# Substitutions in a minibinder against a PaaI family thioesterase

The starting design is a 64-residue minibinder that lays its first strand against a strand of its target, a PaaI family thioesterase from Actinomycetes.

Target sequence: MDDADRAGPFWDVLAGRVPEPPAARTLGWALVSVTPDRGEIEVSFDAHAGFPNPAGVVQGGFLAAMLDDTLGPALVATLPPGEWAPTLQLSVSFLRPAAPGRLTGRGRVVHRGGGVAFLAGELADDGGRVLATATATARIVHPA

Starting design: SDKDVYYQLRFGDKGTLFTILYRITADGKPTIELSDEQIAELKKSDDPVTLKALKAYLEAKAKQ

Predicted starting complex, target first:
């Protein structure tokens, strides 16, 4: 038996009720763990050979996409069916160059109020070195 | 509960054939029971994320 009964846009993907988003496939996104009632998530990415810039390191734009796909799911895992949370702001600090390989994203919902959520997180390499940090703001929407 | 942690197990030889979503509850109990055959299949995985999810399961079962 599995926990396919938890509902919402995040859970529909994880339970196989809807297809994996193409962006997640592009980044090699995989769930490591999620604690939805704390708004906390850990995810994995595959920064494969298609991502390096001319200097041979993963281009920062891809790291930003990975962080967006870390922070967003931390929030979306808390949402019931019929809700979604487009990102309004993403701010990234690039701390260290990133080699191709497996990267880990850790994200959390820092605060939620007034239909807006504030998110924070980081991206680390396989050795645990933090490569980049991010904050984000998202608006929770209720489609009519 | 706010301590429940969810994991995903991915099965398949050349990519994911199917998945099982499970959680470890606040009292340390996994919400699934894997067969010996399923555990053996997962141990052969080359996916570190799946191996981490299996490790979490086995550690929780050992405490039962």
């Amino acid at each position: 038996m599995d926990d396919a009964d938890r509902a919402g846009p995040f859970w529909d993907v994880l339970a196989g009720r809807v297809p994996e988003p193409p962006a997640a496939r592009t980044l090699g996104w995989a769930l490591v763990s999620v604690t939805p009632d704390r708004g906390e998530i850990e995810v994995s990415f595959d920064a494969h050979a298609g991502f390096p810039n001319p200097a041979g390191v993963v281009q920062g734009g891809f790291l930003a996409a990975m962080l967006d796909d870390t922070l967003g799911p931390a929030l979306v895992a808390t949402l019931p069916p019929g809700e979604w949370a487009p990102t309004l702001q993403l701010s990234v600090s690039f701390l260290r160059p990133a080699a191709p390989g497996r990267l880990t994203g850790r994200g959390r919902v820092v605060h939620r109020g007034g239909g807006v959520a504030f998110l924070a997180g980081e991206l680390a390499d396989d050795g645990g070195r933090v490569l980049a940090t991010a904050t984000a703001t998202a608006r929770i929407v209720h489609p009519a | 509960s706010d301590k429940d942690v969810y994991y995903q197990l991915r099965f398949g030889d050349k990519g994911t054939l199917f998945t099982i979503l499970y959680r470890i509850t606040a009292d340390g109990k996994p919400t699934i029971e894997l067969s010996d055959e399923q555990i053996a299949e997962l141990k052969k995985s080359d996916d570190p994320v799946t191996l981490k999810a299996l490790k979490a399961y086995l550690e929780a079962k050992a405490k039962q």

All structures and effects on binding described here are computed estimates, presumably reasonable but not measured.

On the binder's first strand, Tyr6 makes a backbone-to-backbone hydrogen bond with target Val34 and rests against target Asp3, Arg6, Trp11, Val34 and Pro36. Binder Tyr7 lies on target Ser33, while binder Gln8 contacts target Leu14 and hydrogen-bonds to its backbone. From the second strand, Leu21 meets the target's helical Trp11 and Leu14, and Arg23 forms a salt bridge with target Asp3.

In the binder's loops, Asp2 reaches target Asp37 and Arg38, and Thr31 hydrogen-bonds to target Asp3. Its second helix sets Pro48 against target Arg102, Val49 against target Ala30 and Val32, and Lys52 across target Val32 with a salt bridge to target Glu42.

Each trial alters the template, meaning the best design so far, and is compared with it.

## Trial 1: Ser35→Thr

If Ser35→Thr is made, the binder is predicted to bind about equally well. Neither side chain at this loop position makes lasting contact with the target, so the added methyl group presumably has nothing to engage. The template keeps Ser35.

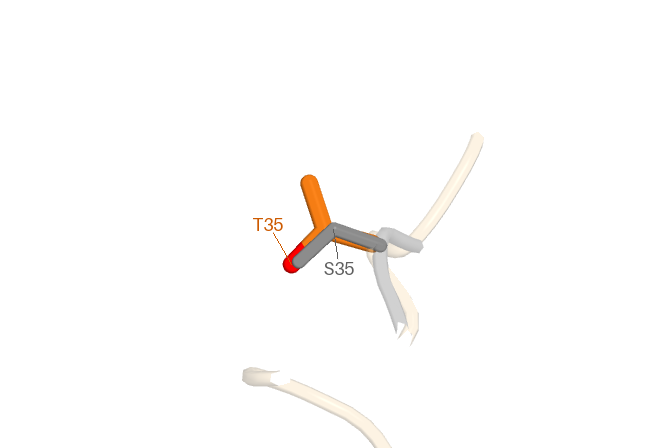
Ser35→Thr, with the old side chain gray and the new one orange; target residues, blue in close-ups, are too distant to appear here. In every panel, a dashed line is a polar contact in that particular model; only those that persist from model to model count as bonds in the text.

## Trial 2: Arg23→Met

The Arg23→Met variant is expected to be less able to bind. Arginine, on the second strand, holds target Asp3 through a salt bridge, close packing and a backbone hydrogen bond. Uncharged methionine keeps none of these, which probably explains the decline. Elsewhere, binder Thr31 loses its bond to target Asp3, binder Gln8 stops resting on target Leu14, and binder Asp4 comes near the like charge of target Asp37. Arg23 stays.

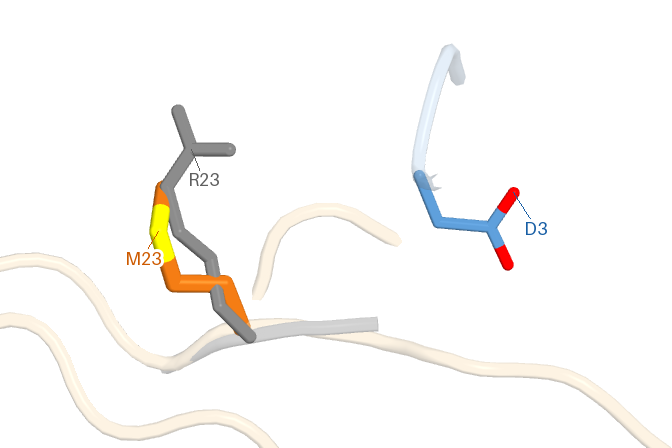
Arg23→Met beside target Asp3.

## Trial 3: Leu21→Tyr

The binder with Leu21→Tyr should, by prediction, bind far less avidly than the template. Leucine sits against the nonpolar side chains of target Trp11 and Leu14. With tyrosine the binder cannot be placed reliably, so its new contacts are unknown, though a large, rigid ring may fit this patch poorly. Leu21 is retained.

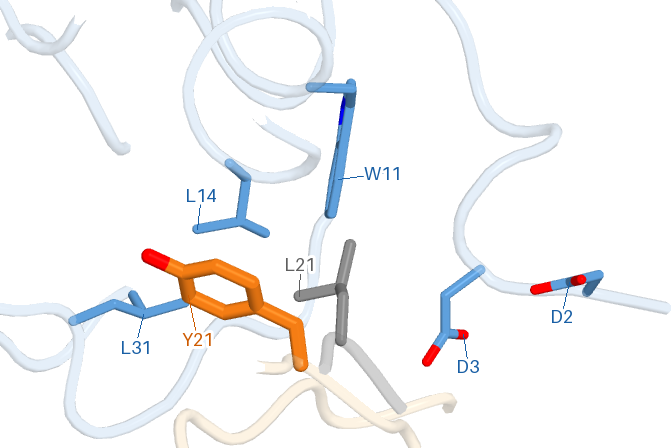
Leu21→Tyr with target Asp2, Asp3, Trp11, Leu14 and Leu31.

## Trial 4: Val5→Ser

Val5→Ser is modelled as probably a worse binder. Valine only grazes target Ser33, Val34 and Thr35, and the serine variant has no dependable docked position. Because β-branched residues favor strands, valine may matter by holding the binder's first strand in shape next to Tyr6. The template is unchanged.

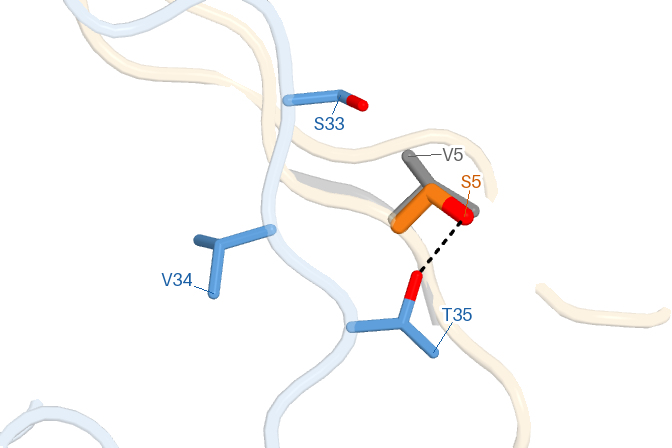
Val5→Ser alongside target Ser33, Val34 and Thr35.

## Trial 5: Arg10→Tyr

The predicted effect of Arg10→Tyr is to leave binding about as it is. This first-strand arginine brushes target Ala30 and Leu31, whereas tyrosine lies against Ala30 and hydrogen-bonds to the Leu31 backbone. The closer contact brings no evident benefit, and the substitution is not carried forward.

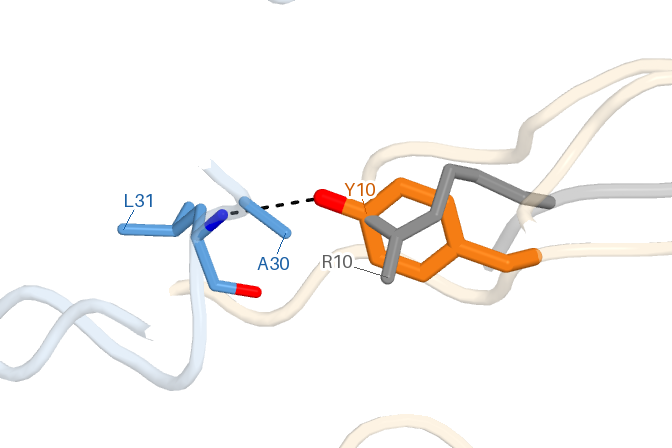
Arg10→Tyr near target Ala30 and Leu31.

## Trial 6: Leu21→Ser

If Leu21→Ser is made, the binder is expected to bind worse. The position trades its contact with target Trp11 and Leu14 for backbone hydrogen bonds with target Asp2 and Asp3. Binder Arg23 also loses its packing and backbone bond with that Asp3. Polar bonds to a terminal loop seem poor compensation for leaving the hydrophobic patch altogether. Leucine remains.

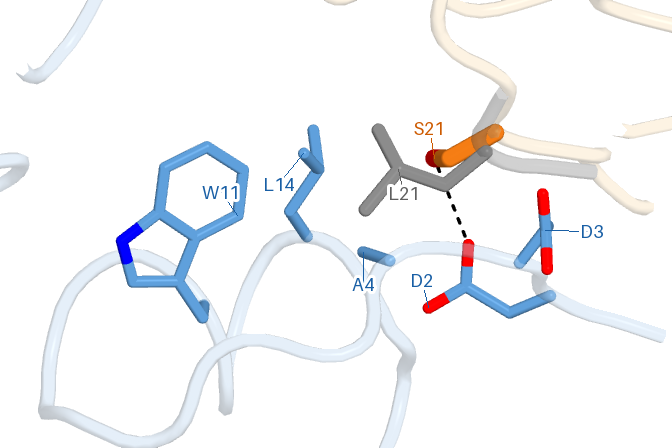
Leu21→Ser with target Asp2, Asp3, Ala4, Trp11 and Leu14.

## Trial 7: Arg23→Gly

The Arg23→Gly variant is predicted to be less able to bind. Glycine gives up all of arginine's interactions with target Asp3, and binder Gln8 loses its hydrogen bond to the backbone of target Leu14. Glycine may also loosen the strand, but since methionine fares worse than arginine too, the missing charge pair is the simpler inference. The template keeps Arg23.

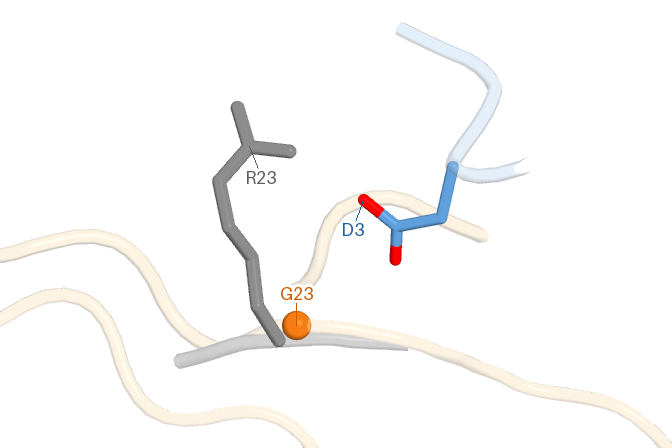
Arg23→Gly beside target Asp3.

## Trial 8: Thr31→Asn

The binder with Thr31→Asn is expected to bind more avidly than the template. Threonine hydrogen-bonds to target Asp3, while asparagine only skims it, and binder Arg23 loses its backbone hydrogen bond to the same residue. These losses do not explain the gain, although asparagine may suit the shape of this binder loop. Asn31 enters the template.

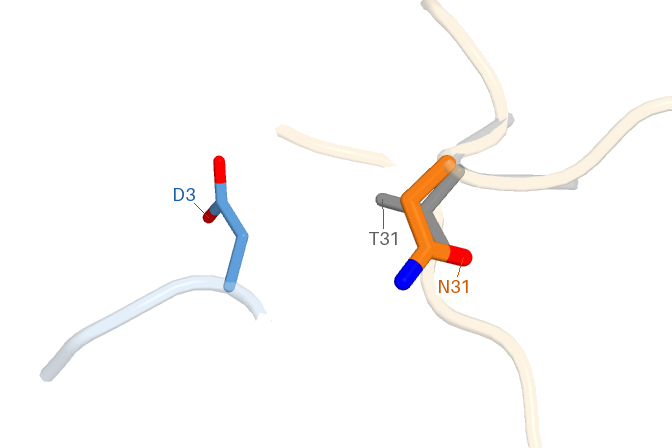
Thr31→Asn next to target Asp3.

## Trial 9: Val49→Ala

Val49→Ala is computed to be probably a neutral change. From the second helix, valine covers target Ala30 and Val32, while the shorter alanine holds only Val32. Binder Arg10 meanwhile gains a hydrogen bond to the backbone of target Leu31. Either that compensates or the Ala30 contact is worth little. Val49 stays.

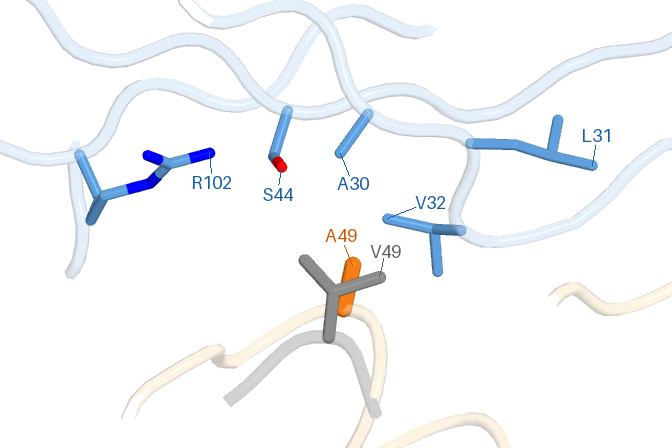
Val49→Ala with target Ala30, Leu31, Val32, Ser44 and Arg102.

## Trial 10: Lys3→Tyr

What Lys3→Tyr does to predicted binding is strengthen it. In the loop before the first strand, lysine scarcely reaches target Thr35 and Arg38. Tyrosine settles against target Thr35, Asp37 and Arg38, where a strand gives way to a helix. Its broad ring probably offers a better packing surface than a flexible chain, and it removes a positive charge near Arg38. Tyr3 joins Asn31 in the template.

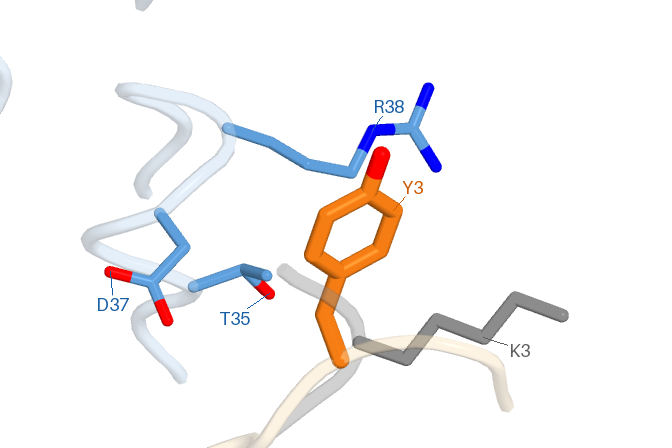
Lys3→Tyr with target Thr35, Asp37 and Arg38.

## Trial 11: Pro48→Trp

If Pro48→Trp is made, the binder is predicted to bind far worse. Proline rests against target Arg102, and the tryptophan variant yields no trustworthy arrangement of the complex. The bulky indole may not fit, or the binder's second helix may depend on proline's fixed geometry. Pro48 is kept.

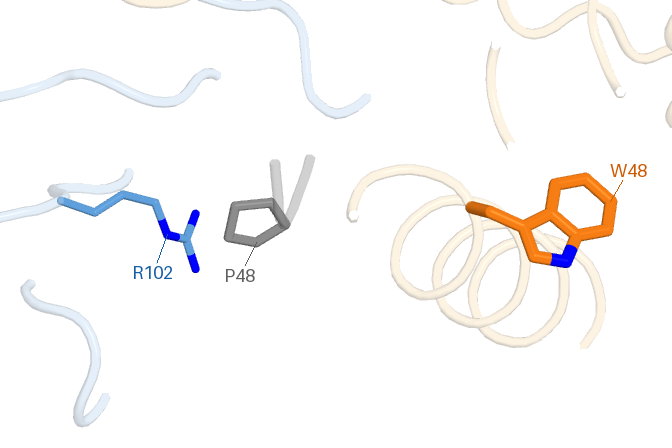
Pro48→Trp near target Arg102, with the variant laid onto the template's pose.

## Trial 12: Leu21→Ala

The Leu21→Ala variant is expected to be about as able to bind as the template. Alanine loses leucine's contact with target Trp11 but stays against target Leu14. Serine holds neither, so a small nonpolar contact may be enough here, although the two are tested on different templates. Leu21 remains.

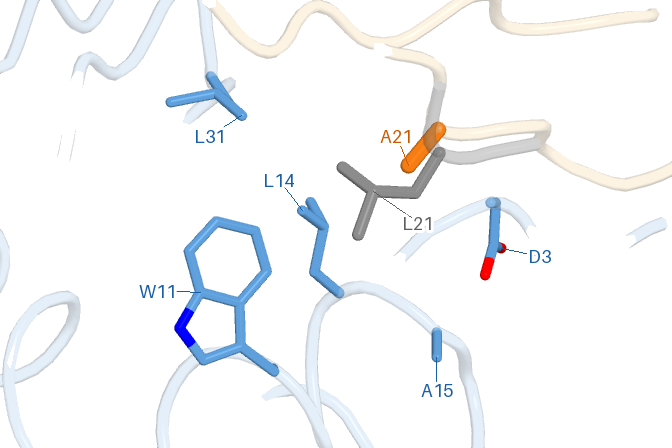
Leu21→Ala with target Asp3, Trp11, Leu14, Ala15 and Leu31.

## Trial 13: Gln8→Phe

The binder with Gln8→Phe should, as modelled, bind less avidly than the template. Glutamine at this stage leans on target Leu31 and hydrogen-bonds to the backbone of target Leu14. Phenylalanine touches both leucines, but its ring cannot make that bond and may leave a polar backbone group without a partner. Gln8 is retained.

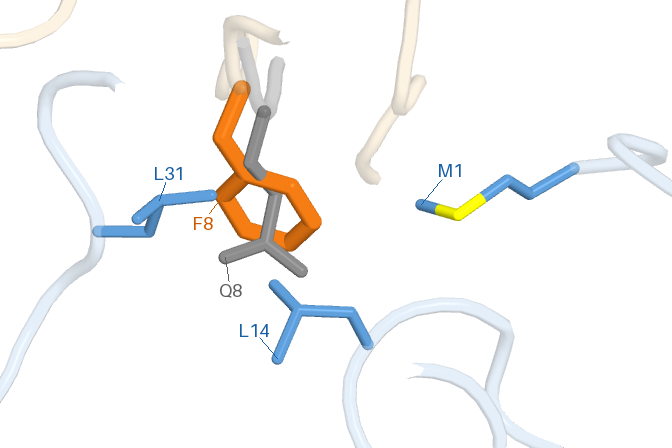
Gln8→Phe with target Met1, Leu14 and Leu31.

## Trial 14: Glu33→Asp

Glu33→Asp is modelled as probably a better binder. Neither acid at this loop position has a persistent target contact, but binder Val49 regains the contact with target Ala30 seen in the starting design. Any benefit is presumably indirect, perhaps through the way the loop positions the rest of the binder. Asp33 is carried forward with Tyr3 and Asn31.

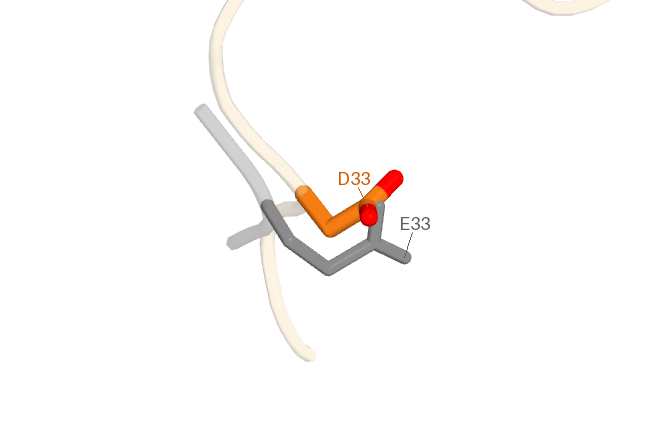
Glu33→Asp, with no target residue near enough to be drawn.

## Trial 15: Leu21→Phe

The computed effect of Leu21→Phe is to weaken binding. The ring keeps leucine's contact with target Leu14 but exchanges target Trp11 for target Leu31. Binder Gln8 gains a hydrogen bond to the backbone of that Leu31, while binder Val49 loses target Ala30. Since alanine does without Trp11 at no clear cost, aromatic bulk is the likelier problem, as with tyrosine. Leucine stays.

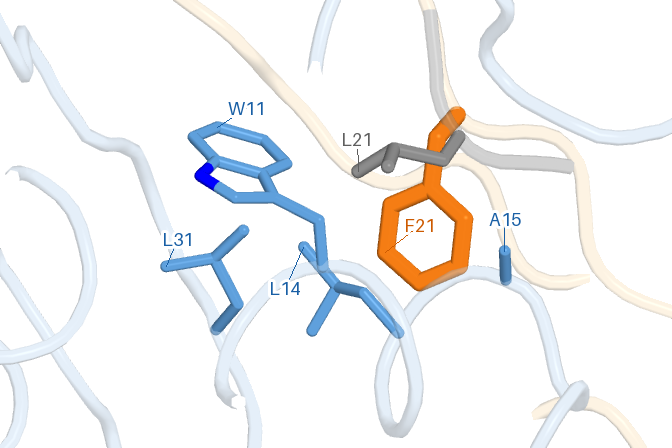
Leu21→Phe among target Trp11, Leu14, Ala15 and Leu31.

## Trial 16: Thr19→Leu

If Thr19→Leu is made, the binder is expected to bind worse. This second-strand threonine lightly touches target Leu14, and leucine adds only a glancing contact with target Gly16. Binder Gln8 picks up packing and a hydrogen bond to the backbone of target Leu14, and binder Leu21 reaches target Ala15. These gains do not account for the decline; threonine's preference for strands might. Thr19 is kept.

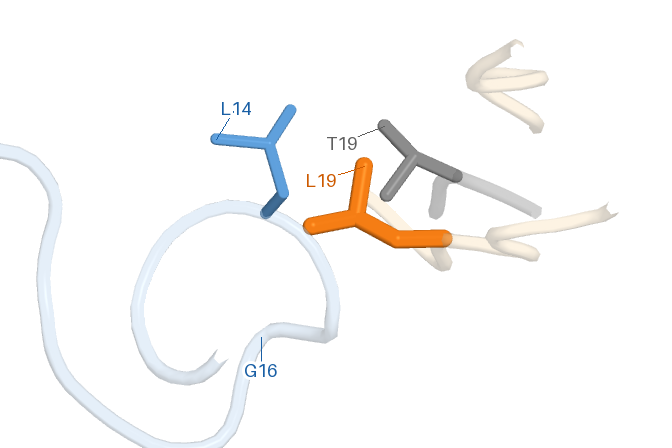
Thr19→Leu near target Leu14 and Gly16.

## Trial 17: Tyr3→Pro

The Tyr3→Pro variant is predicted to be much less able to bind. Proline still meets target Thr35 and Arg38 but loses tyrosine's contact with target Asp37. Besides offering less surface, it restricts the backbone and lacks an amide hydrogen, which may disturb the approach to the binder's first strand. Tyr3 remains.

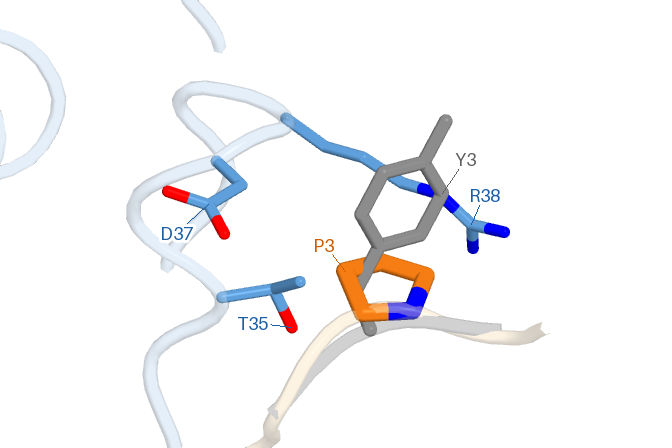
Tyr3→Pro with target Thr35, Asp37 and Arg38.

## Trial 18: Asp4→Glu

The binder with Asp4→Glu is expected to bind far less avidly than the template. This loop aspartate makes marginal contact with target Val34, Thr35 and Pro36, and the longer glutamate also brushes target Asp37. Repulsion between the acids or a change in loop shape may contribute, but such faint contacts do not explain so large a drop. Asp4 stays.

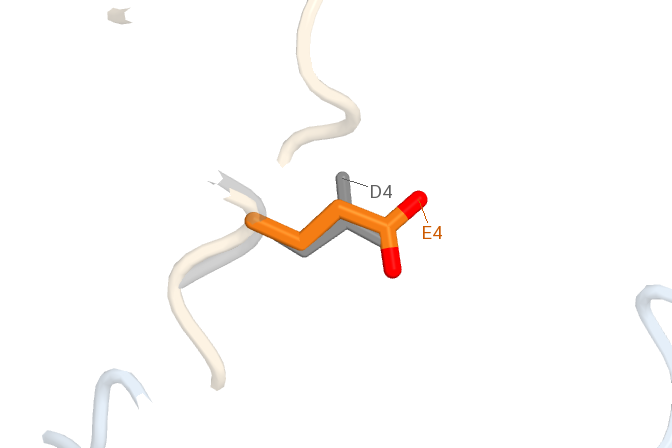
Asp4→Glu, with no target residue close enough to be drawn.

## Trial 19: Tyr3→Phe

Tyr3→Phe is computed to be probably neutral. Phenylalanine lies against target Thr35, Asp37 and Arg38 just as tyrosine does. The two differ only by a hydroxyl group, so the ring appears to be the useful part. The template keeps Tyr3.

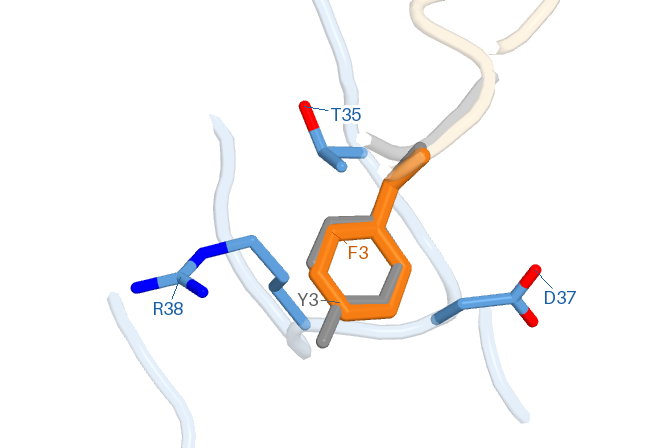
Tyr3→Phe with target Thr35, Asp37 and Arg38.

## The final design: Lys3→Tyr/Thr31→Asn/Glu33→Asp

The best design overall is: SDYDVYYQLRFGDKGTLFTILYRITADGKPNIDLSDEQIAELKKSDDPVTLKALKAYLEAKAKQ

It is predicted to bind far better than the starting design, and its interface is modelled with confidence. Of its substitutions, only Tyr3 makes substantial contact with the target.

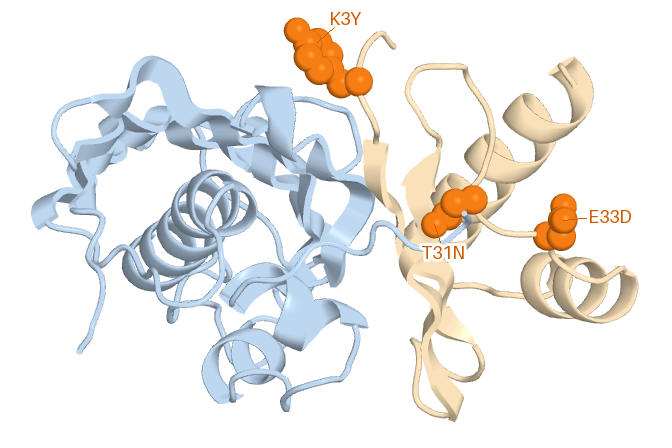
The whole final complex, with the target pale blue, the binder pale orange and the side chains that differ from the start as orange spheres.

## What this target wants from a binder

The predictions favor a binder strand paired with the target's. Binder Tyr6 bonds to the backbone of target Val34 and nestles among target Arg6, Trp11 and Pro36, with binder Tyr7 on target Ser33. From the binder's helix, Pro48 meets target Arg102, Val49 covers target Ala30 and Val32, and Lys52 pairs with target Glu42. Binder Tyr6, Tyr7 and Lys52 are never varied, so their importance is inferred from contacts alone.

Binder position 3 does best with an aromatic ring, tyrosine or phenylalanine, against target Thr35, Asp37 and Arg38. Position 21 favors an aliphatic residue, leucine or alanine, against target Leu14, and position 49 accepts valine or alanine. Glutamine is preferred at 8 and arginine at 23, although neither is among the final design's main contacts. Asn31 and Asp33 suggest that binder loops can improve predicted binding with little or no direct contact.

The substitutions to avoid in the binder are proline at 3, glutamate at 4, tyrosine at 21 and tryptophan at 48, all with large predicted costs. Serine at 5 or 21, phenylalanine at 8 or 21, leucine at 19, and methionine or glycine at 23 are also disfavored, even where they bring new contacts.